Shaping a nanobody to fit cyclin-D3

A protein surface that mixes oily side chains with charged ones poses a double problem: a binder must cover the nonpolar parts without stripping water from charges it cannot pair. The site here, on the cyclin N-terminal domain of human G1/S-specific cyclin-D3, is such a surface. Nothing was measured, and every structure and outcome below is a computed prediction.

The target sequence is: VLQSLLRLEERYVPRASYFQCVQREIKPHMRKMLAYWMLEVCEEQRCEEEVFPLAMNYLDRYLSCVPTRKAQLQLLGAVCMLLASKLRETTPLTIEKLCIYTDHAVSPRQLRDWEVLVLGKLKWDL

The starting nanobody is: DVQLVESGGGLVQPGGSLRLSCAASGRTFSIDQIGWFRQAPGKEREFIGAILWFIYFKYYALSEKGRFTISRDNSKNTLYLQMNSLRPEDTAVYYCAAGDYWSVDDDDYQYWGQGTLVTVSS

Co-folded model of the target and the binder:
């Protein structure tokens, strides 16, 4: 798992520009910690192997163009996993399970609203 | 500047329970995690567990084995430590601490409360 994280981190490391240009609150270590949480969820739910790296791709694309508050980071991560899972899995992650993994810090309404919002920012290019 | 104030310590009998509180004030938006440490007389400070402030993700020292639970109330900027099945060995001064990245080492925490004494004795 750690070796997989290091390999994925190397492959999906964003260019530093959004930490210095677009983002005011989001620091590199916060992305690293969010990635650990997202990987833990994907592994526990036995998601298809490509779900985690695809979710990270969505996360980085969103963060590259949308200033994001620290408090919304986990919601964004959950939405990215939802989108990646829906695209790649026969039995995708559910909104209900994702809320549980955030200990209900993220509501189902927030996930539904942000799913549409994030899809729009990604220009429906999944 | 972040200020941390612990409360809830006191005398409790073995097998009892106690809930500690840590109130955070000041520039709390700059904190990435808040955690609990303890220091028994004559011993080194010991990590208990922490919670990340920007996502709900908590982790504990392996030695705690489910007797202690960390939680938070974001509306009050308050961290809690629920301690159950207390033993005389849990007697210590309990500290909350805040830092700007994930760590189990007390050297990586920049802000500390004054501590609250928990005594577990018959």
């Amino acid at each position: 798992v750690l070796q997989s994280l290091l390999r994925l981190e190397e492959r999906y490391v964003p260019r530093a520009s959004y930490f210095q240009c677009v983002q005011r609150e989001i620091k590199p270590h916060m992305r690293k910690m969010l990635a650990y949480w997202m990987l833990e969820v994907c592994e526990e739910q036995r998601c298809e192997e490509e779900v985690f790296p695809l979710a990270m791709n969505y996360l980085d694309r969103y963060l590259s163009c949308v200033p994001t508050r620290k408090a919304q980071l986990q919601l964004l991560g959950a939405v990215c996993m939802l989108l990646a899972s829906k695209l790649r899995e026969t039995t995708p992650l559910t909104i209900e399970k994702l809320c549980i993994y955030t200990d209900h810090a993220v509501s189902p309404r927030q996930l539904r609203d942000w799913e549409v919002l994030v899809l729009g920012k990604l220009k429906w290019d999944l | 500047d972040v200020q941390l104030v612990e409360s809830g310590g006191g005398l409790v009998q073995p097998g009892g329970s106690l809930r500690l509180s840590c109130a955070a004030s000041g520039r709390t938006f700059s904190i990435d995690q808040i955690g609990w440490f303890r220091q028994a007389p004559g011993k080194e400070r010991e990590f208990i567990g922490a919670i990340l402030w920007f996502i709900y993700f908590k982790y504990y020292a392996l030695s705690e084995k489910g007797r202690f639970t960390i939680s938070r109330d974001n509306s009050k900027n308050t961290l809690y430590l629920q301690m159950n099945s207390l033993r005389p060995e849990d007697t210590a001064v309990y500290y909350c601490a805040a830092g700007d990245y994930w760590s189990v080492d007390d050297d990586d925490y920049q802000y500390w409360g004054q501590g609250t004494l928990v005594t577990v004795s018959s």

Residues are numbered sequentially along each chain, not by an antibody scheme. Each trial makes three swaps in the reference, the best design so far, so no swap can claim an outcome alone. The first reference is the starting nanobody, which cannot be placed on the target with confidence.

Applied to this binder, Phe54Tyr, Lys58Thr and Trp102Met are predicted to be neutral for binding. The CDR2 loop gains a hydroxyl and loses a charge, while CDR3 trades a large ring for a flexible chain. The placement remains uncertain, and the reference stays.

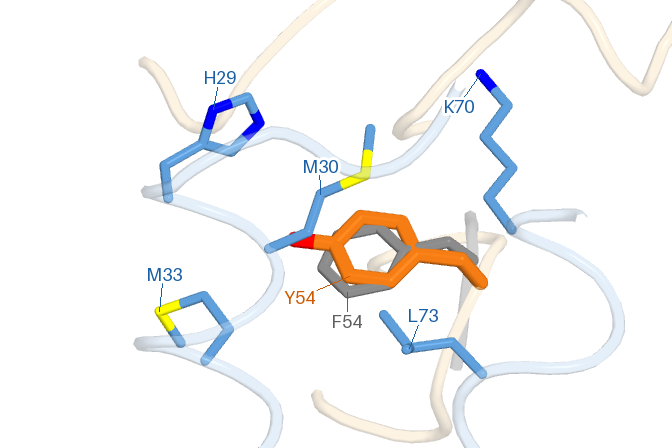
Phe54Tyr, with the old side chain gray, the new one orange, and target residues including Met30, Lys70 and Leu73 blue. Throughout, dashed lines are the polar contacts of just the one model drawn; the text goes by what most predictions agree on, which may be fewer bonds.

The variant with Phe54Val, Tyr56Met and Trp102Val, modelled with the target, is seemingly a weaker binder. Removing three aromatic side chains may cost packing surface, though neither design offers reliable contacts to confirm this.

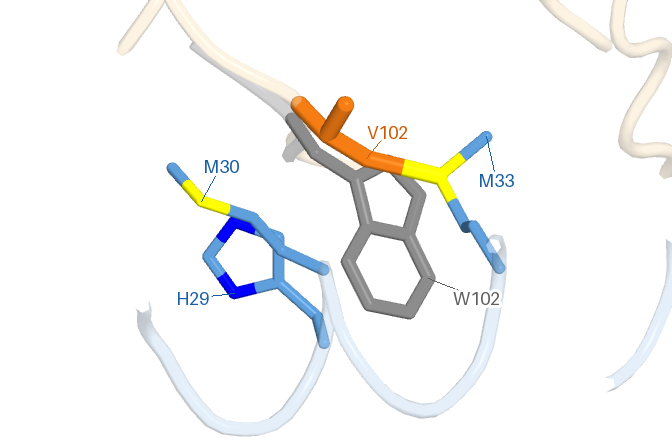
Trp102Val with target His29, Met30 and Met33, the old binder overlaid on the new pose.

Should the binder carry Ser30Glu, Asp32Phe and Ile55Leu, its affinity is expected to fall. These swaps move a negative charge along CDR1, add a ring there and alter a side chain's branching in CDR2. Without a trustworthy pose, the cause is unclear.

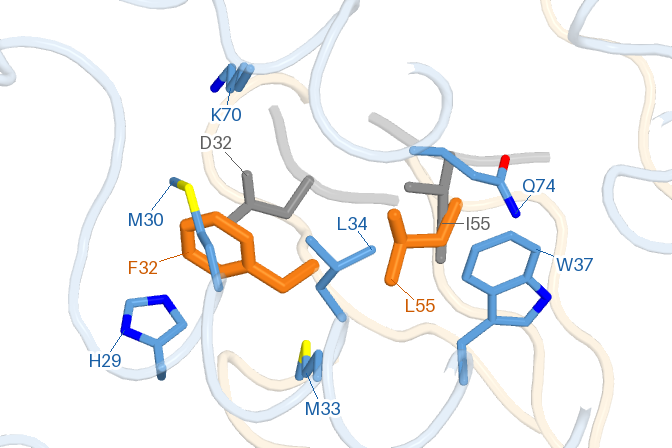
Ile55Leu and Asp32Phe with target His29, Met33, Leu34 and Lys70.

With Phe29Asp, Phe54Thr and Tyr56Lys, the modelled binder appears to bind about as tightly. Contacts do emerge: Thr54 rests against target Lys70 and Lys56 against target Ala105, while Asp29 finds no lasting partner. A describable pose need not mean a better design, and the swaps are dropped.

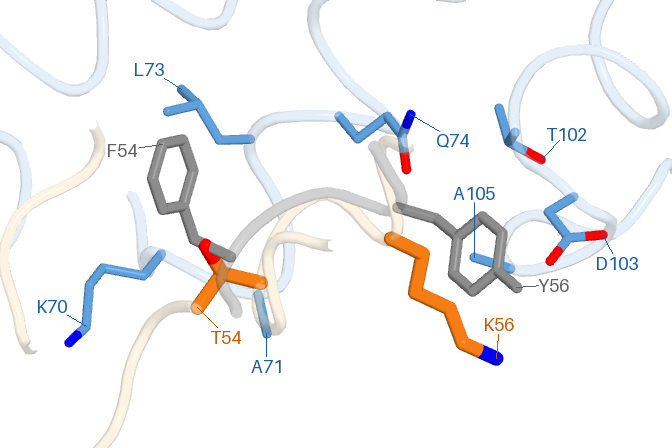
Tyr56Lys and Phe54Thr with target Lys70, Gln74, Asp103 and Ala105.

The combination of Asp32Met, Phe54Leu and Tyr56Phe is predicted to hurt binding. It removes a charge and a hydroxyl, leaving the loops greasier, but yields no dependable contacts that could explain the loss.

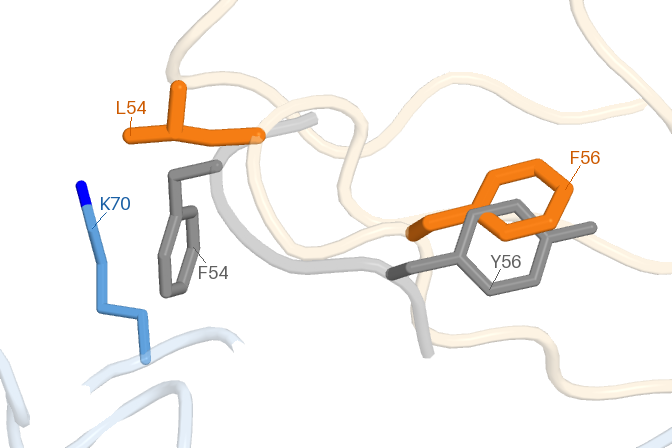
Phe54Leu and Tyr56Phe with target Lys70, the old binder overlaid on the new pose.

Applied together, Asp32Asn, Tyr101Gln and Trp102Asp are predicted to make little difference. Two CDR3 aromatics become polar and CDR1 loses an acid, yet the binder's position is still unresolved. The starting design remains the reference.

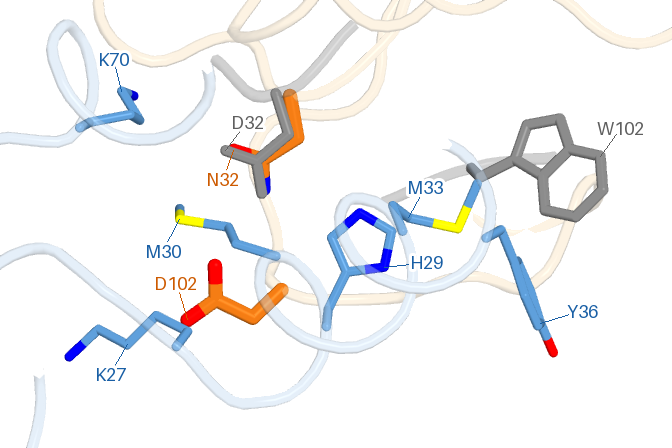
Asp32Asn and Trp102Asp with target Lys27, His29, Met33 and Lys70.

The Ser30Ile, Phe54Tyr and Phe57Tyr variant, modelled in the complex, is seemingly a stronger binder and becomes the reference. It has a defined pose, in which Tyr54 lies against target Met30, Lys70 and Leu73, and Ile30 grazes that lysine. Tyr57 meets target Met33, Trp37 and Glu40, hydrogen bonding to the glutamate. Tyrosine plausibly suits this spot because it offers a ring to the nonpolar residues and a hydroxyl, which phenylalanine lacks, to the acid.

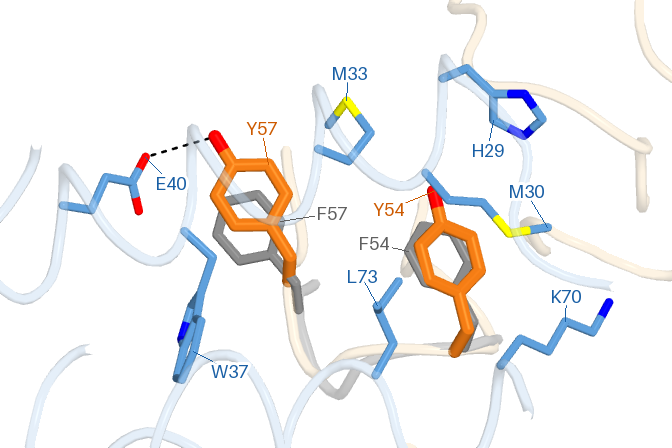
Phe54Tyr and Phe57Tyr with target Met30, Met33, Trp37, Glu40 and Lys70.

Should this reference take Ile30Tyr, Tyr54Lys and Tyr57Phe, its predicted affinity falls sharply. The pose becomes uncertain again. Phe57 cannot keep the hydrogen bond to target Glu40, and Lys54 would bring a positive charge toward target Lys70, so either could contribute.

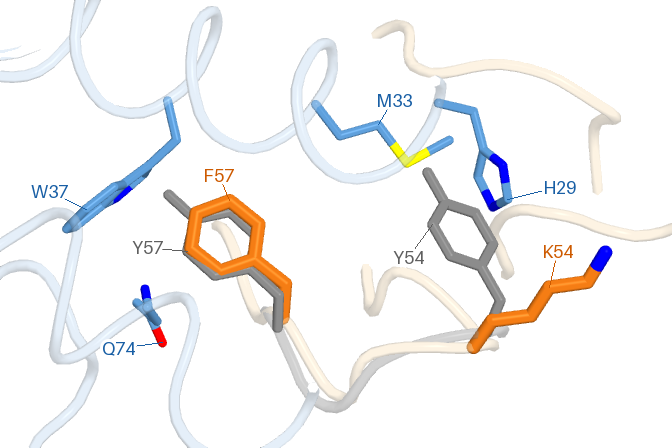
Tyr57Phe and Tyr54Lys with target Met33, Trp37 and Gln74, the old binder overlaid on the new pose.

With Ile30Trp, Asp100Thr and Tyr101Gln, the binder is predicted to hold about as tightly. Thr100 gains a backbone hydrogen bond to target Lys27, Gln101 takes over the packing against target His29, and Trp30 makes no stable contact. Meanwhile, binder Ile31 loses its backbone bond to target Lys70, and binder Ile55 leaves target Met33 and Leu34. Gains and losses may cancel, and the reference stands.

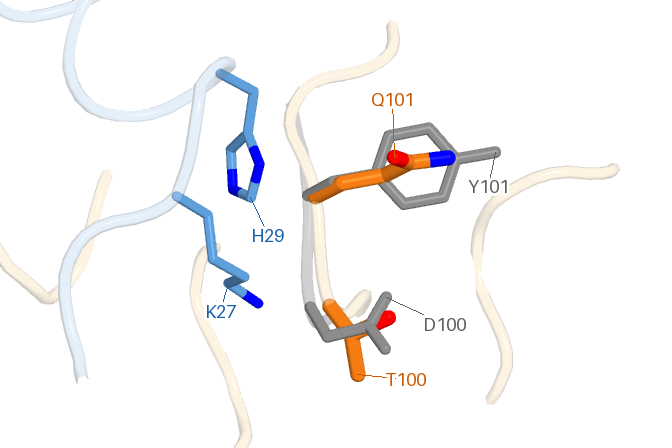
Asp100Thr and Tyr101Gln with target Lys27 and His29.

The Phe29Ser, Asp32Asn and Ile34Met swaps are predicted to help binding, and all are carried forward. Ser29 keeps a backbone hydrogen bond to target Lys70, and position 34 stays off the interface. Asp32 had salt bridges to target Lys27 and Lys70 and a hydrogen bond to target His29, whereas Asn32 only hydrogen bonds to Lys70. Binder Ile31 also loses its backbone bond to that lysine, so the contacts do not explain the gain.

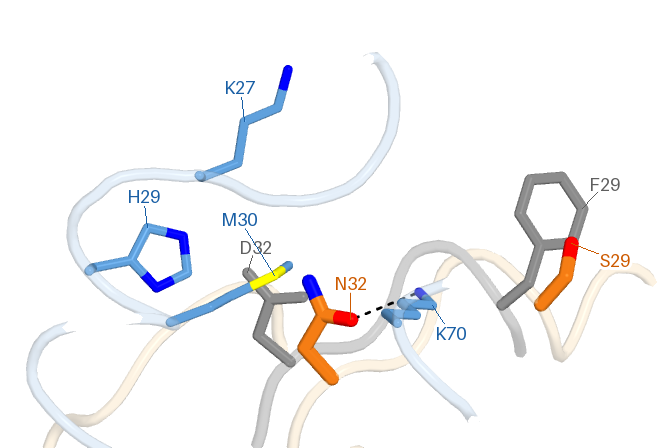
Asp32Asn and Phe29Ser with target Lys27, His29, Met30 and Lys70.

Applied to the new reference, Asn32Tyr, Ile55His and Asp100Tyr are predicted to be strongly detrimental. No reliable pose survives. Ile55 had nestled against target Met33, Leu34 and Gln74, where a polar histidine may fit poorly, and a bulky Tyr32 may be unable to replace the asparagine's bond to target Lys70.

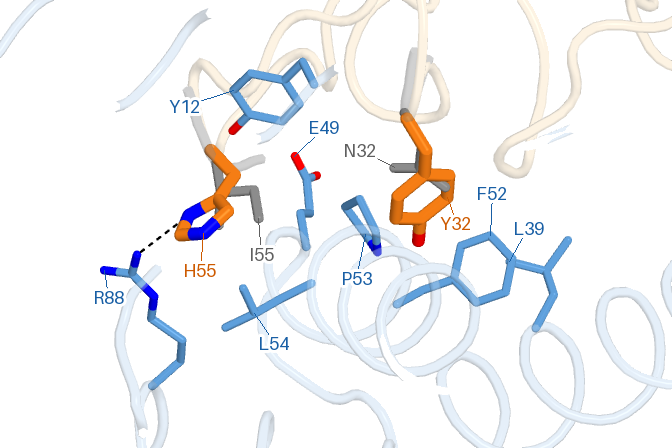
Asn32Tyr and Ile55His with target Tyr12, Leu39, Glu49 and Arg88, the old binder overlaid on the new pose.

Modelled with the target, the Asn32Asp, Tyr54Phe and Tyr56Pro variant seems a much weaker binder. Its placement is doubtful. Tyr56 had touched target Thr102 and Asp103 and made a backbone hydrogen bond to target Gln74. Proline restricts the backbone and has no amide hydrogen, so it could upset that arrangement, although the lost hydroxyl of Tyr54 may also matter.

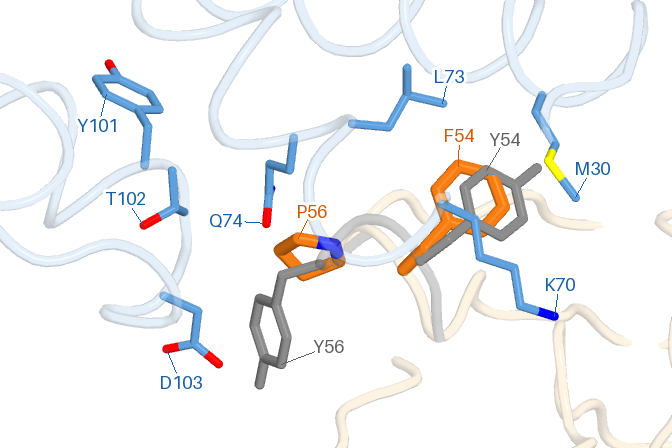
Tyr54Phe and Tyr56Pro with target Lys70, Gln74, Thr102 and Asp103.

Should the binder carry Ile31Trp, Ile55Gln and Tyr101His, its affinity is expected to drop steeply. Again the pose is lost when a polar residue replaces the isoleucine beside target Leu34. However, Trp31 also adds bulk where the binder only brushed target Lys70, and His101 changes the ring that met target His29.

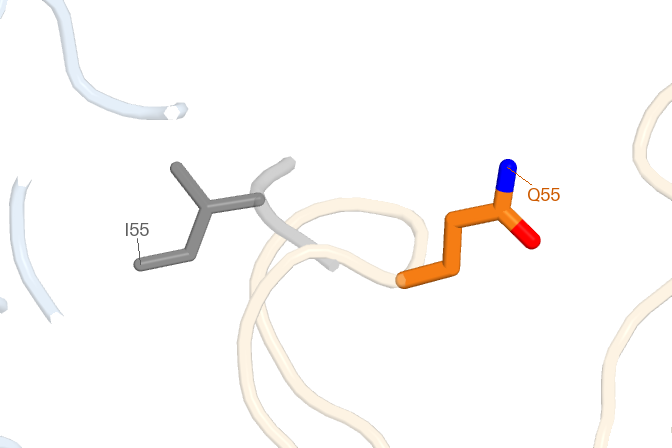
Ile55Gln, the old binder overlaid on the new pose, with no target residue near enough to draw.

With Leu52Phe, Tyr56Arg and Tyr101Glu, the modelled binder appears to bind far more tightly, and it becomes the reference. Arg56 keeps the backbone bond to target Gln74, lies along target Thr102, Asp103 and Ala105, and adds a salt bridge to that aspartate. A long side chain ending in a positive charge seems well matched to this acidic loop. Phe52 and Glu101 retain the packing against target Met33 and His29, respectively.

The pose also shifts. Binder Tyr59 now reaches target Met33 and Tyr36, binder Tyr54 leaves target Met30 and gains Ala71, and binder Ser29 and Asn32 release their bonds to target Lys70. The benefit may therefore extend beyond the salt bridge.

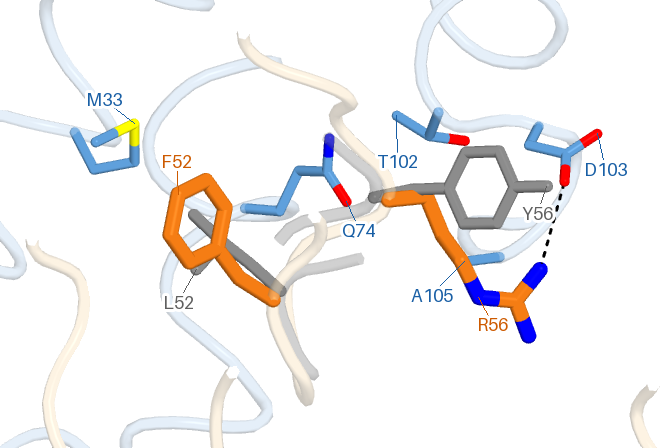
Tyr56Arg and Leu52Phe with target Met33, Gln74, Thr102, Asp103 and Ala105.

The Phe52Leu, Tyr54Phe and Glu101Tyr swaps are predicted to hurt binding badly. They undo two of the latest changes and remove the hydroxyl from the ring beside target Lys70 and Ala71. The pose turns unreliable although Arg56 remains, which suggests that the arginine cannot hold the interface alone.

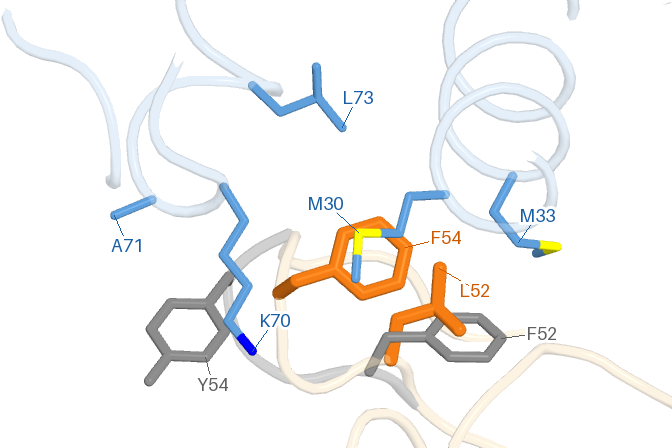
Tyr54Phe and Phe52Leu with target Met33, Lys70 and Ala71.

Applied to the reference, Tyr54Asp, Tyr57Trp and Asp108Tyr are predicted to be highly detrimental. The binder no longer settles in a clear position. Tyr57 had fitted against target Met33, Tyr36 and Trp37 while bonding to Glu40, a geometry the larger tryptophan may not reproduce. Position 54 also loses its ring, while Asp108 had only skimmed target His29.

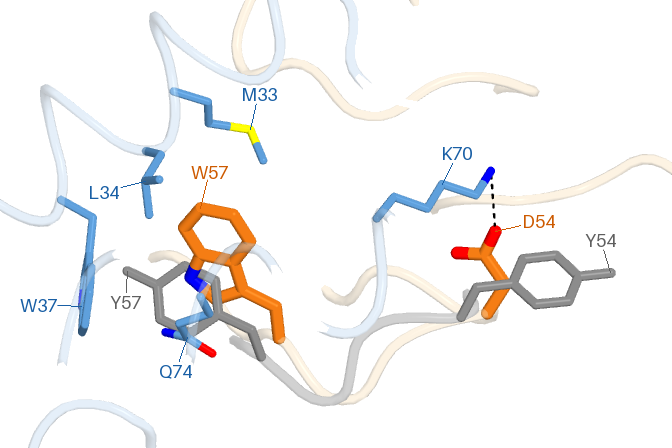
Tyr57Trp and Tyr54Asp with target Met33, Trp37 and Lys70, the old binder overlaid on the new pose.

The Ile55Asn, Ser103Leu and Asp108Gln variant is, as modelled, a far weaker binder. It too lacks a dependable pose. Asparagine is probably a poor substitute for isoleucine against target Leu34 and Gln74, in keeping with the earlier polar swaps there. Leu103 may also crowd target His29, where a small serine had sat.

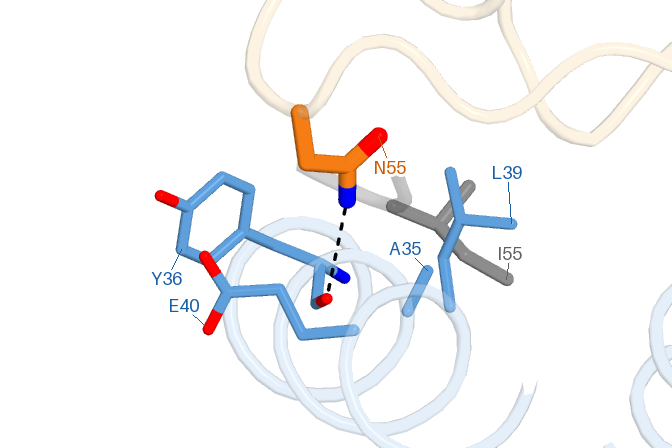
Ile55Asn with target Ala35, Tyr36, Leu39 and Glu40, the old binder overlaid on the new pose.

Should the binder carry Tyr54Glu, Arg56Tyr and Asp108Ser, its computed affinity falls a long way. Glu54 still lies against target Lys70 and Ala71, and Ser108 has no steady partner. Tyr56 keeps the backbone bond to target Gln74 and the contact with Ala105, but the salt bridge and the packing on target Thr102 and Asp103 vanish, a likely cost. Binder Tyr59 also leaves target Met33. New contacts from binder Asn32 and Trp102 to target Lys70 do not compensate.

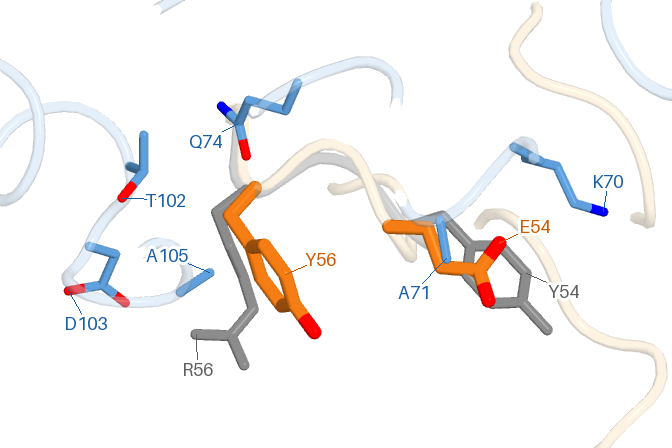
Arg56Tyr and Tyr54Glu with target Lys70, Ala71, Gln74 and Asp103.

With Phe52Met, Arg56Thr and Tyr57Met, the modelled binder appears to bind much less tightly. Met52 still meets target Met33. Thr56 adds hydrogen bonds to target Gln74 and the backbone of target Thr102 but forfeits the salt bridge, while Met57 keeps target Tyr36 and Trp37 and loses Met33 and Glu40. CDR1 gains contacts, yet binder Tyr54 disengages and Tyr59 slips off target Met33. The added hydrogen bonds apparently cannot repay these losses.

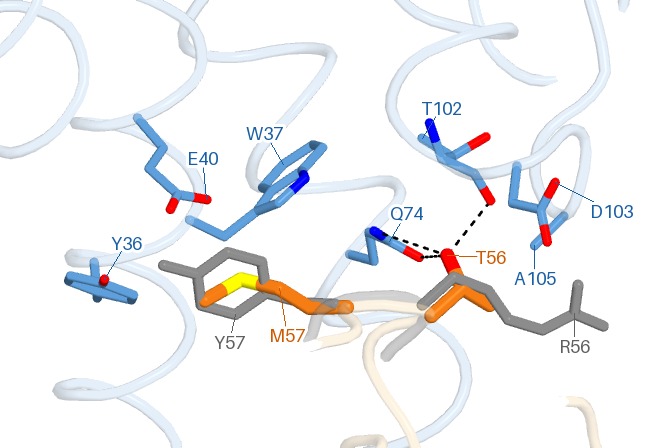
Arg56Thr and Tyr57Met with target Tyr36, Trp37, Glu40, Gln74 and Asp103.

The best design is thus the reference formed by Leu52Phe, Tyr56Arg and Tyr101Glu, which also carries Phe29Ser, Ser30Ile, Asp32Asn, Ile34Met, Phe54Tyr and Phe57Tyr. It is predicted to bind far better than the start, with moderate confidence in its interface.

Its sequence is: DVQLVESGGGLVQPGGSLRLSCAASGRTSIINQMGWFRQAPGKEREFIGAIFWYIRYKYYALSEKGRFTISRDNSKNTLYLQMNSLRPEDTAVYYCAAGDEWSVDDDDYQYWGQGTLVTVSS

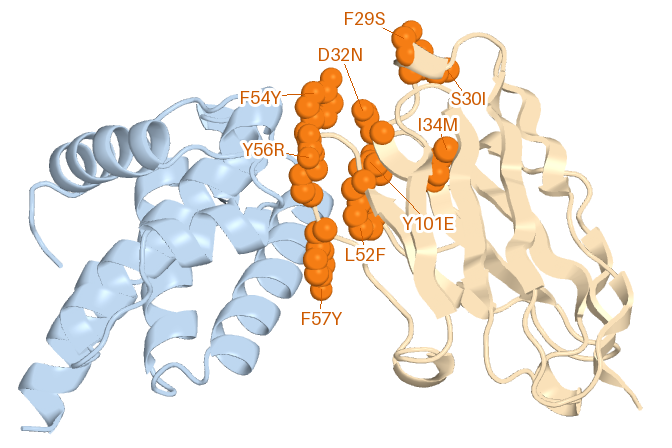
The final complex, with the target pale blue, the binder pale orange and side chains that differ from the start as orange spheres.

Against this target, the predictions favor an interface carried by CDR2, with nonpolar packing next to matched polar groups. They favor tyrosine at binder position 57, covering target Met33, Tyr36 and Trp37 while bonding to Glu40, and arginine at 56, pairing with target Asp103. Around these sit an aliphatic Ile55 against target Leu34, Tyr54 against target Lys70 and Ala71, and the aromatic Phe52 and Tyr59 over target Met33. CDR3 lends support, with Trp102 on target Met30, Met33 and Leu73, and Glu101 and Ser103 beside target His29.

The predictions disfavor polar residues at binder position 55, proline at 56 or the loss of its arginine, and replacement of the tyrosines at 54 and 57, though each warning rests on swaps made in groups. Extra hydrogen bonds from CDR1 appear to be worth less than keeping the CDR2 contacts intact.